Researcher: The target is an ArsR/SmtB family metalloregulator from Actinomycetota: MNDADAVFAALADGTRRELLRAIATSGPTTATQLASTRHITRQAVAKHLSVLSDAGLVSGHRDGREVRFHADTEPLAAAREWIDATGAAWDRRLGRLRDLLNGPE

The starting nanobody, numbered sequentially along its chain, is: QLQLVESGGGLVQPGGSLRLSCEASGFVSSINRMGWYRQAPGKQRELVAFIRRFGSTRYADSVKGRFTISRDNAKNTVYLQMNSLRPEDTAIYYCAAEQQINMIADDYWGKGTPVTVSS

This is the structural model for those sequences.
């Protein structure tokens, strides 16, 4: 397991991607509030938040008797770095193919 | 509770090297990232480098190629090898860790170790 793999695994689920986006755009919120506008239970939301939390993408802070979840996008950098490196390697491969097809004269 | 203790700071000439250490003690589980921030007089605290849970690293642009962060899991210790030091690296260096237990995140900070780079 590496840091990029943890992020990709957490975001493989469409509901988890939507939940992360909602928290990132709306600010701190609770599992109850997230469930109130969706067709899933609070218990299901809490399970998704636990998976996101294990990847570092969300974190909870106590506010009185409730826990409010914040998005932390720093871990996305590890996944972004993997994507960029993979694309660059692919671009270099295409460049070598173009050189081969055009030939040294 | 997680406790962080820095060591290795000091006075060094430009072009010199220092190695900072940060030992974590107490409940040293579930650390998402651990590393170093610094604060020069009159400036805001800024990231230097950290190591993530599974070993990938992040560096500030100003230190890339000169500083190397590493980790010894057996000693619960993170190191910052600082090479090619410049006067602008003068600051108090703080160890920091983010710990997350039952989805609750907390930040922990050491007391800081001063680094002075001067002729």
């Amino acid at each position: 397991m590496n840091d990029a793999d943890a992020v990709f695994a957490a975001l493989a689920d469409g509901t988890r991607r939507e939940l992360l986006r909602a928290i990132a755009t709306s600010g701190p919120t609770t599992a109850t509030q997230l469930a109130s506008t969706r067709h899933i239970t609070r218990q299901a939301v809490a399970k998704h938040l636990s998976v996101l939390s294990d990847a570092g993408l969300v974190s909870g802070h106590r506010d009185g008797r409730e826990v409010r979840f914040h998005a932390d996008t720093e871990p996305l950098a590890a996944a972004r770095e993997w994507i960029d490196a993979t694309g660059a390697a692919w671009d270099r491969r295409l460049g070598r193919l173009r050189d081969l097809l055009n030939g040294p004269e | 509770q997680l406790q962080l203790v820095e060591s290795g700071g000091g006075l060094v000439q430009p072009g010199g090297s220092l190695r900072l250490s940060c030992e974590a003690s107490g409940f040293v589980s579930s650390i998402n990232r651990m590393g170093w921030y610094r604060q020069a007089p009159g400036k805001q605290r800024e990231l230097v480098a950290f190591i993530r849970r599974f070993g990938s690293t992040r560096y500030a642009d100003s230190v890339k190629g000169r500083f190397t962060i590493s980790r010894d899991n057996a000693k619960n210790t993170v190191y910052l090898q600082m090479n090619s030091l410049r006067p602008e690296d003068t600051a108090i260096y703080y160890c920091a860790a983010e710990q997350q237990i039952n989805m609750i995140a907390d930040d922990y900070w050491g007391k800081g170790t001063p680094v002075t780079v001067s002729s």

Where does it sit?

Modeller: CDR1 and CDR2 face the target's N-terminus and an acidic patch around D72 and E74. CDR3 lies along the target's V58–H61 strand and the helix carrying S53. All structures and binding changes here are computed predictions, not measurements.

Researcher: CDR3's E98 sits near target D72. Would ordering E98R give me a better binder?

Modeller: Yes, a better one is predicted, and it becomes the working design. R98 forms a salt bridge with D72, probably turning repulsion into attraction.

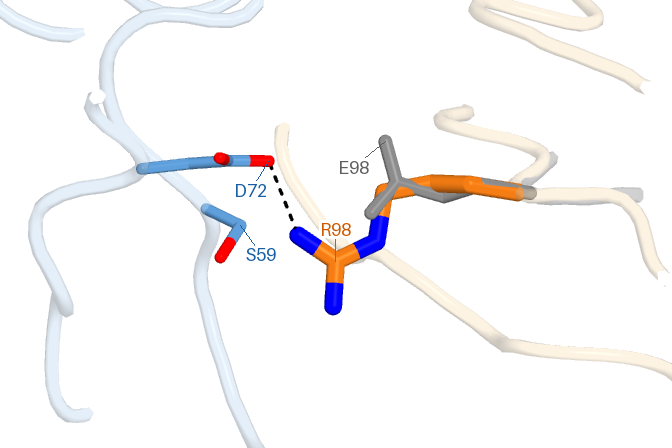
E98R beside target S59 and D72, with the old side chain gray, the new one orange and target residues blue. These views use one predicted model apiece and draw its polar contacts as dashes; the text follows the consensus of the predictions, so the two can differ.

Researcher: CDR2's S56 hydrogen-bonds to target D3 through backbone and side chain. Summarise the consequence of S56R.

Modeller: Reduced predicted binding. Arginine reaches target E74 and E81, but the side-chain bond to D3 goes, as does binder R33's bridge to E74. The new pairs apparently don't repay those losses.

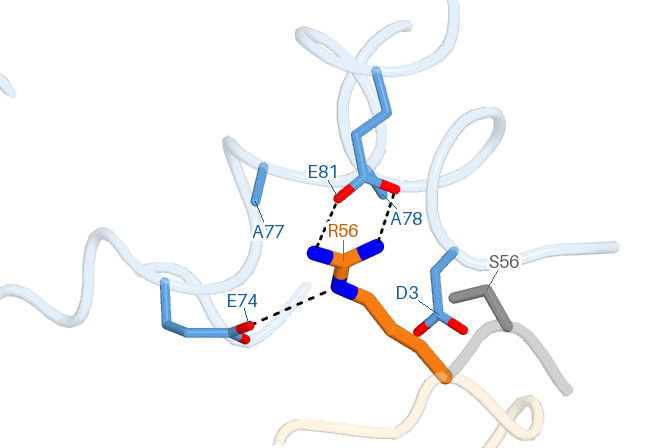
S56R with target D3, E74 and E81.

Researcher: Binder F50 touches target E74, R52 pairs with E74 and E81, and R98 with D72. What's the verdict on F50L/R52F/R98K?

Modeller: Unfavourable, with weaker modelled binding. L50 and K98 keep their partners, but F52 cannot form salt bridges, and binder R33 loses its bridge to E74. Lost charge pairing is plausible, though no edit is isolated.

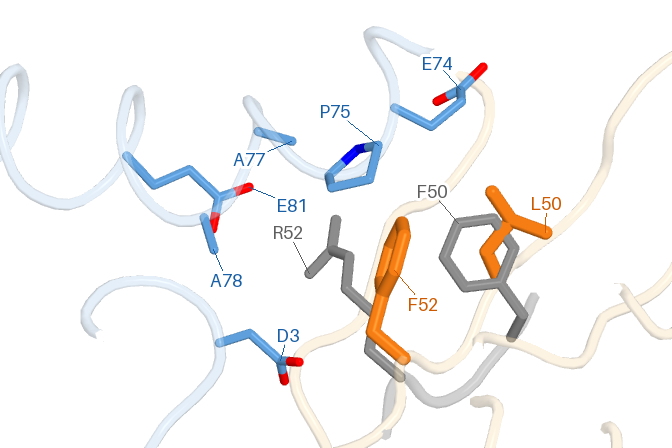
R52F and F50L with target E74, P75 and E81.

Researcher: The backbone of CDR2's R53 bonds to target D3. Evaluate R53P.

Modeller: It probably underperforms the working design by far. Proline only grazes D3, and binder R52 loses its packing there. Both the missing backbone NH and the missing arginine side chain may matter.

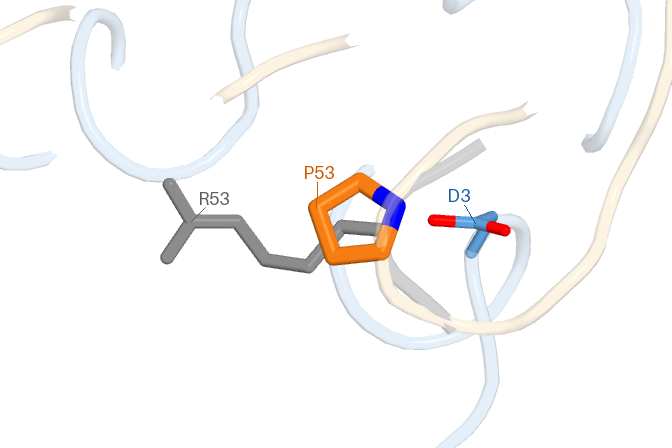
R53P beside target D3.

Researcher: Binder F54 covers target M1, N2 and D3, while R53 contacts D3 and F50 contacts E74. Is F50M/R53G/F54H stronger, weaker or unchanged?

Modeller: Much weaker, by prediction. The mutant has no reliable placement, so contacts cannot explain why.

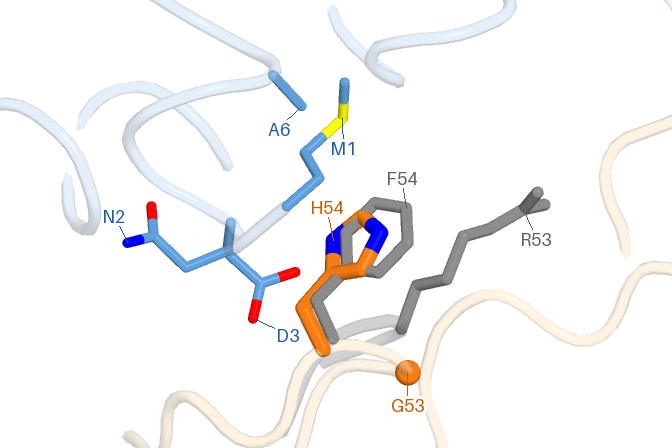
F54H and R53G laid onto the earlier pose, near target M1, N2, D3 and A6.

Researcher: Binder S30 and I101 lack lasting contacts, and I104 rests against target G60 and V67. Would S30R/I101V/I104T give me a better binder?

Modeller: Yes, in the prediction, and all three edits carry forward. T104 only brushes G60. Binder N102 gains a backbone bond to target S53, while A105 loses one to G60. These shifts don't clearly explain the gain.

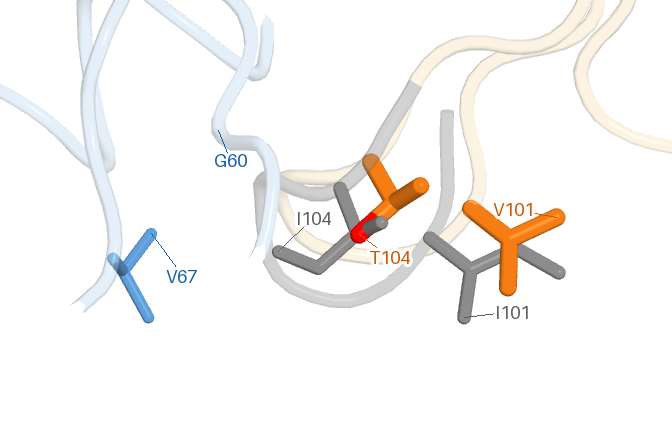
I104T and I101V with target G60 and V67.

Researcher: Binder R52 bridges target E74 and E81 and touches D3 and A78. What follows from R52Y?

Modeller: Greatly reduced computed binding. Tyrosine hydrogen-bonds to E74, but both bridges vanish, along with binder R33's bridge to E74. This acidic helix seems to need a positive partner.

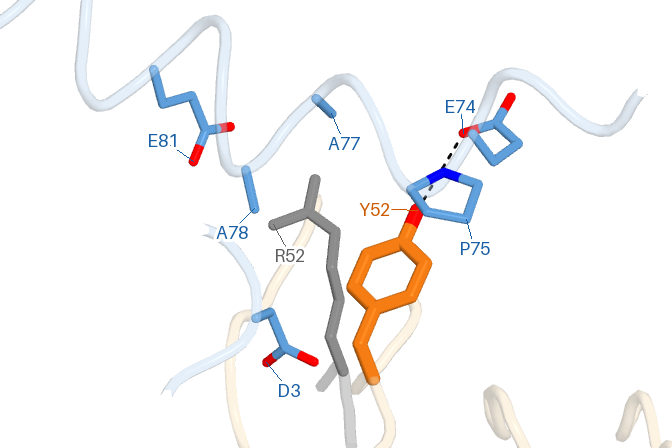
R52Y with target D3, E74, A78 and E81.

Researcher: Binder R33 bridges target D72 and E74, F54 covers the N-terminus, and M103 lies against S50, S53 and F69. Your verdict on R33W/F54D/M103T?

Modeller: Very unfavourable, with far weaker predicted binding and no dependable pose. Removing a positive charge and adding a negative one probably suits this acidic surface poorly, but the edits can't be separated.

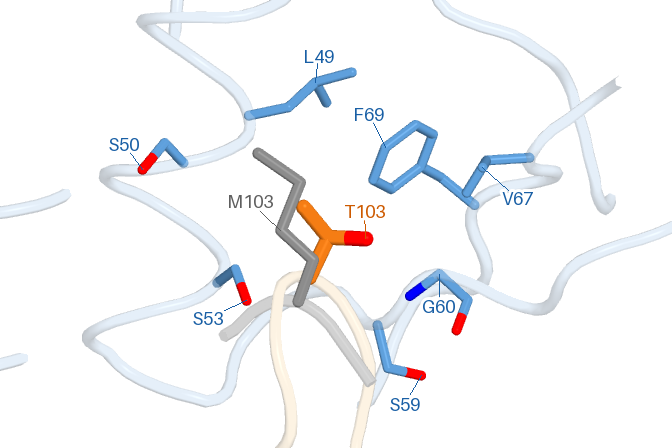
M103T laid onto the earlier pose, near target S50, S53, G60 and F69.

Researcher: CDR1's S29 has no consistent target contact. How does S29L compare with the working design?

Modeller: It probably outperforms it, and takes its place. L29 makes no lasting contact either, but binder R30 and T104 gain hydrogen bonds to the backbones of target D54 and G60, while Q100 and N102 lose bonds to target V58 and S53. The effect may be indirect, through loop positioning.

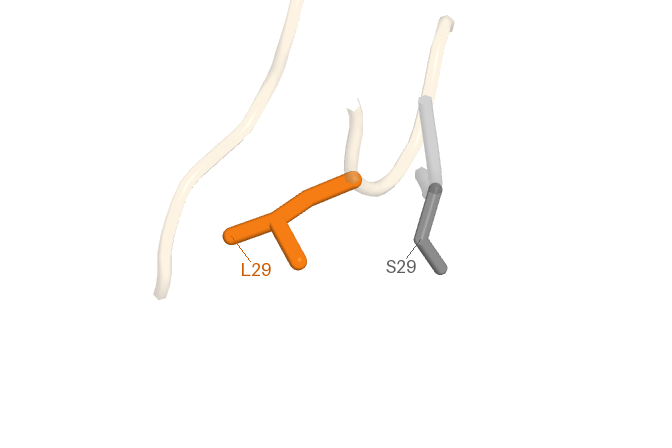
S29L, with no target residue close enough to draw.

Researcher: Binder F54 covers the target's N-terminus, R58 pairs with E74 near R80, and N102 grazes S53. Which bin for F54L/R58N/N102G: stronger, weaker or no change?

Modeller: Far weaker, as modelled. L54 keeps the N-terminal contacts, but N58 loses the salt bridge, and binder R53 and Q100 lose hydrogen bonds. Any of these could contribute.

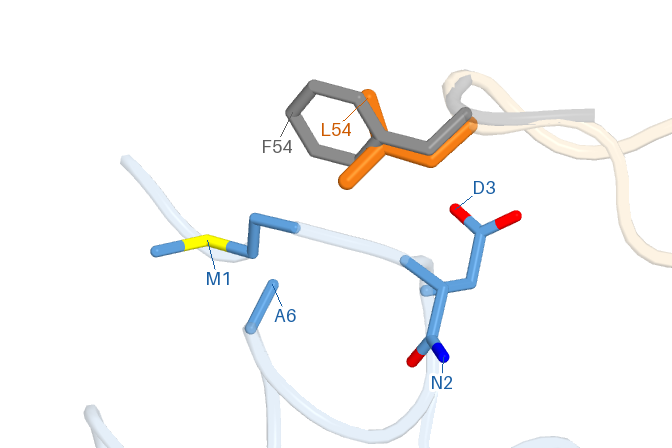
F54L with target M1, N2, D3 and A6.

Researcher: Binder R33 bridges target D72 and E74, M103 nestles against L49 and F69, and T104 bonds to G60. Would ordering R33K/M103G/T104V improve things?

Modeller: No, a much worse binder is expected. K33 bridges only D72, G103 keeps just its backbone bond to G60, and V104 shifts to target R62 and V67. Losses of charge pairing, packing and a hydroxyl may add up.

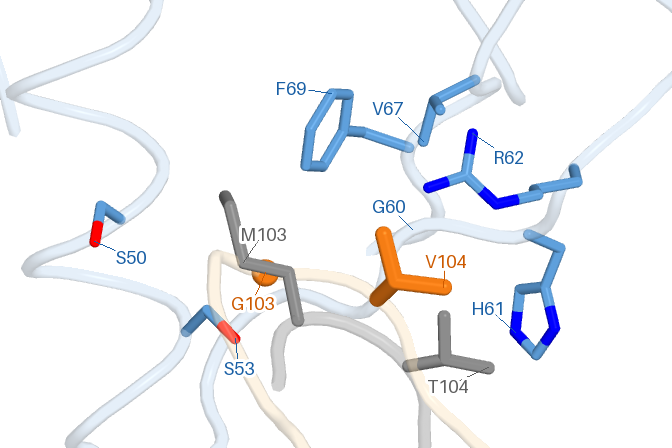
M103G and T104V with target G60, R62, V67 and F69.

Researcher: Summarise R33Y alone, replacing CDR1's partner for target D72 and E74.

Modeller: Sharply reduced predicted binding. Tyrosine touches both acids and hydrogen-bonds to D72, suggesting that contact cannot substitute for charge.

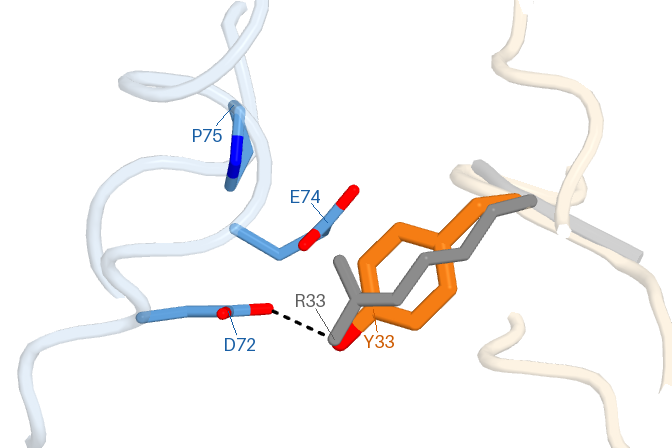
R33Y with target D72, E74 and P75.

Researcher: Binder R53 now bonds to target D3 and to the backbone of target D54. What's the verdict on R53S?

Modeller: Strongly unfavourable for predicted binding, with no trustworthy pose. Serine retains a backbone NH, unlike proline, so the arginine side chain itself probably matters.

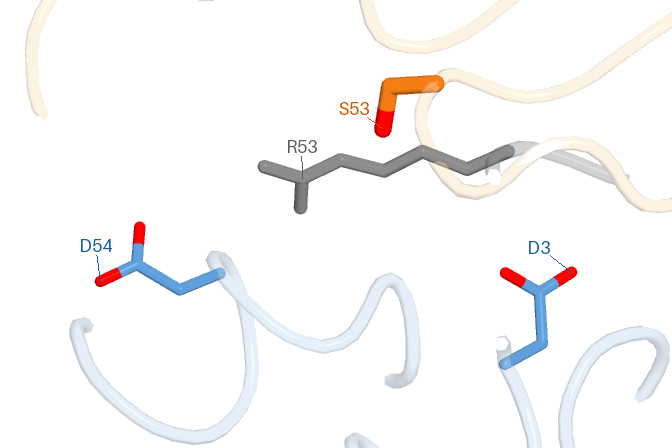
R53S with target D3 and D54.

Researcher: Binder R52 and R98 pair with target E74, E81 and D72, and F54 covers the N-terminus. Evaluate R52G/F54S/R98P.

Modeller: It probably falls far below the working design, and its placement is uncertain. Losing two arginines and an aromatic ring is a plausible cause, though loop shape could also change.

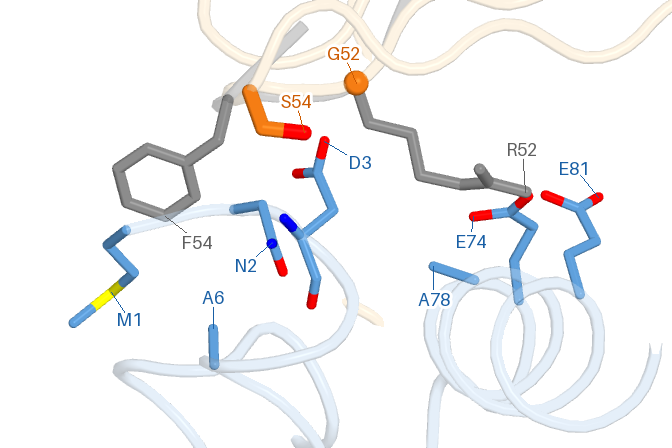
F54S and R52G laid onto the earlier pose, near target M1, D3, E74 and E81.

Researcher: CDR3's M103 touches target L49, S50, S53 and F69, and pairs backbones with G60. Is M103W stronger, weaker or unchanged?

Modeller: Essentially no change is predicted, so methionine stays. Tryptophan keeps the backbone bond and lies against target V67 and F69, while binder D106 gains a bond to target H61. Another large hydrophobic side chain apparently fits.

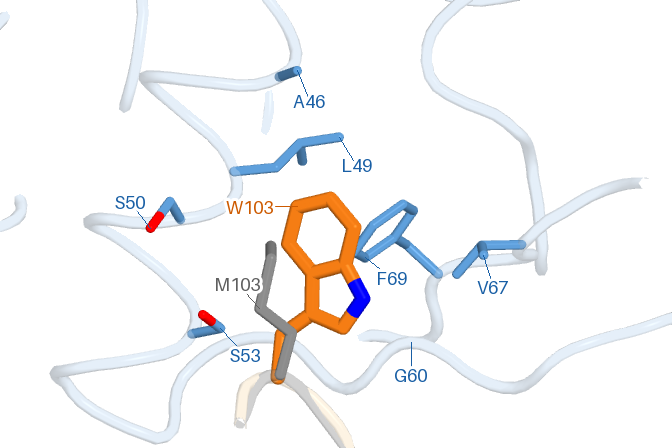
M103W with target L49, G60, V67 and F69.

Researcher: Binder T104 bonds to the backbone of target G60 and touches H61. Would reverting it with T104I give me a better binder?

Modeller: No, a worse one is predicted. Isoleucine rests on G60 without that hydrogen bond, and binder A105 loses its bond to target S59. Threonine's hydroxyl probably suits this strand edge.

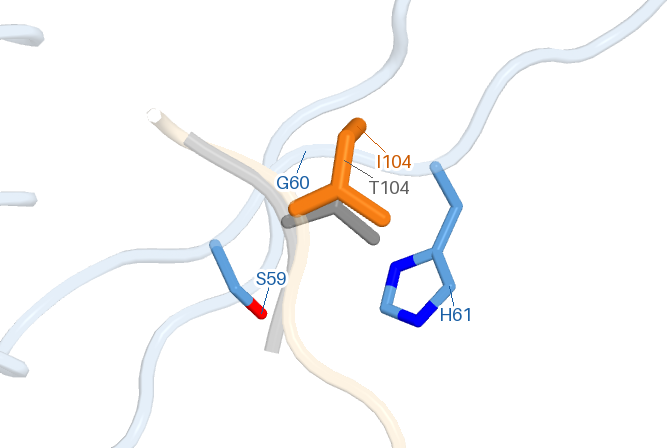
T104I with target S59, G60 and H61.

Researcher: Binder F54 and G55 make backbone bonds to target D3, and M103 sits against L49 and F69. Summarise F54L/G55Y/M103G.

Modeller: Greatly reduced modelled binding, with no reliable pose. Crowding in CDR2 or lost CDR3 packing could be responsible, but neither is isolated.

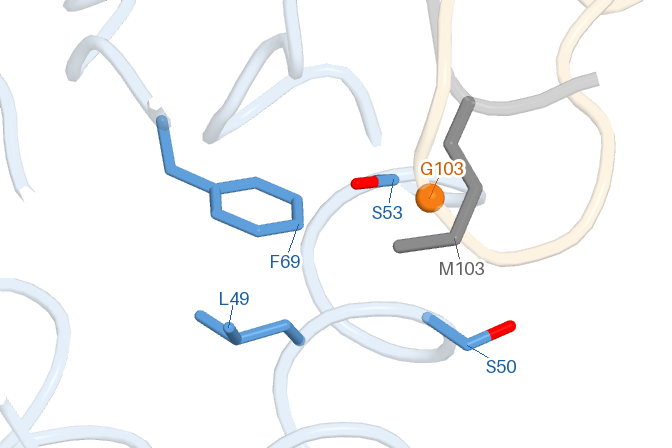
M103G with target L49, S50, S53 and F69.

Researcher: Which design comes out best?

Modeller: The S29L/S30R/E98R/I101V/I104T mutant, with a confidently modelled interface and far better predicted binding than the start: QLQLVESGGGLVQPGGSLRLSCEASGFVLRINRMGWYRQAPGKQRELVAFIRRFGSTRYADSVKGRFTISRDNAKNTVYLQMNSLRPEDTAIYYCAARQQVNMTADDYWGKGTPVTVSS

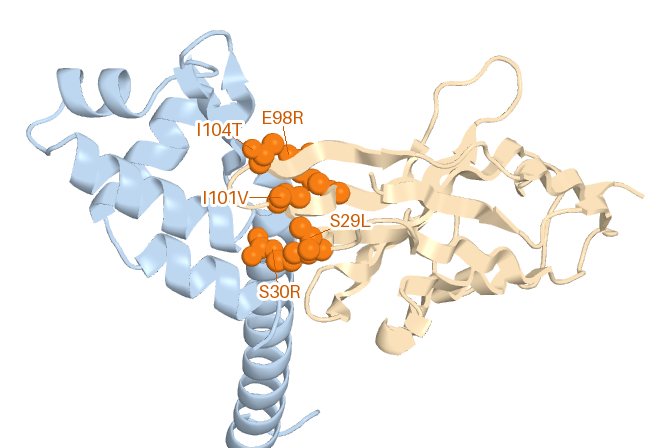
The final complex, with the target pale blue, the binder pale orange and side chains that differ from the start as orange spheres.

Researcher: What does this target want from a binder?

Modeller: The predictions favour arginines at binder positions 33, 52 and 98, facing target D72, E74 and E81. They also favour R53 and a small, hydrogen-bonding S56 in the loop that holds target D3. Along the target's strand, they favour a large hydrophobic residue at binder position 103 and threonine at 104, while L29 seems to help indirectly. Binder F54, G55 and R58 look worth keeping, though they change only in combined mutants.

The predictions argue against an acid at 98, aromatics at 33 or 52, and proline or serine at 53. Extra positive charge is no general remedy: at 56, it comes at the expense of existing bonds.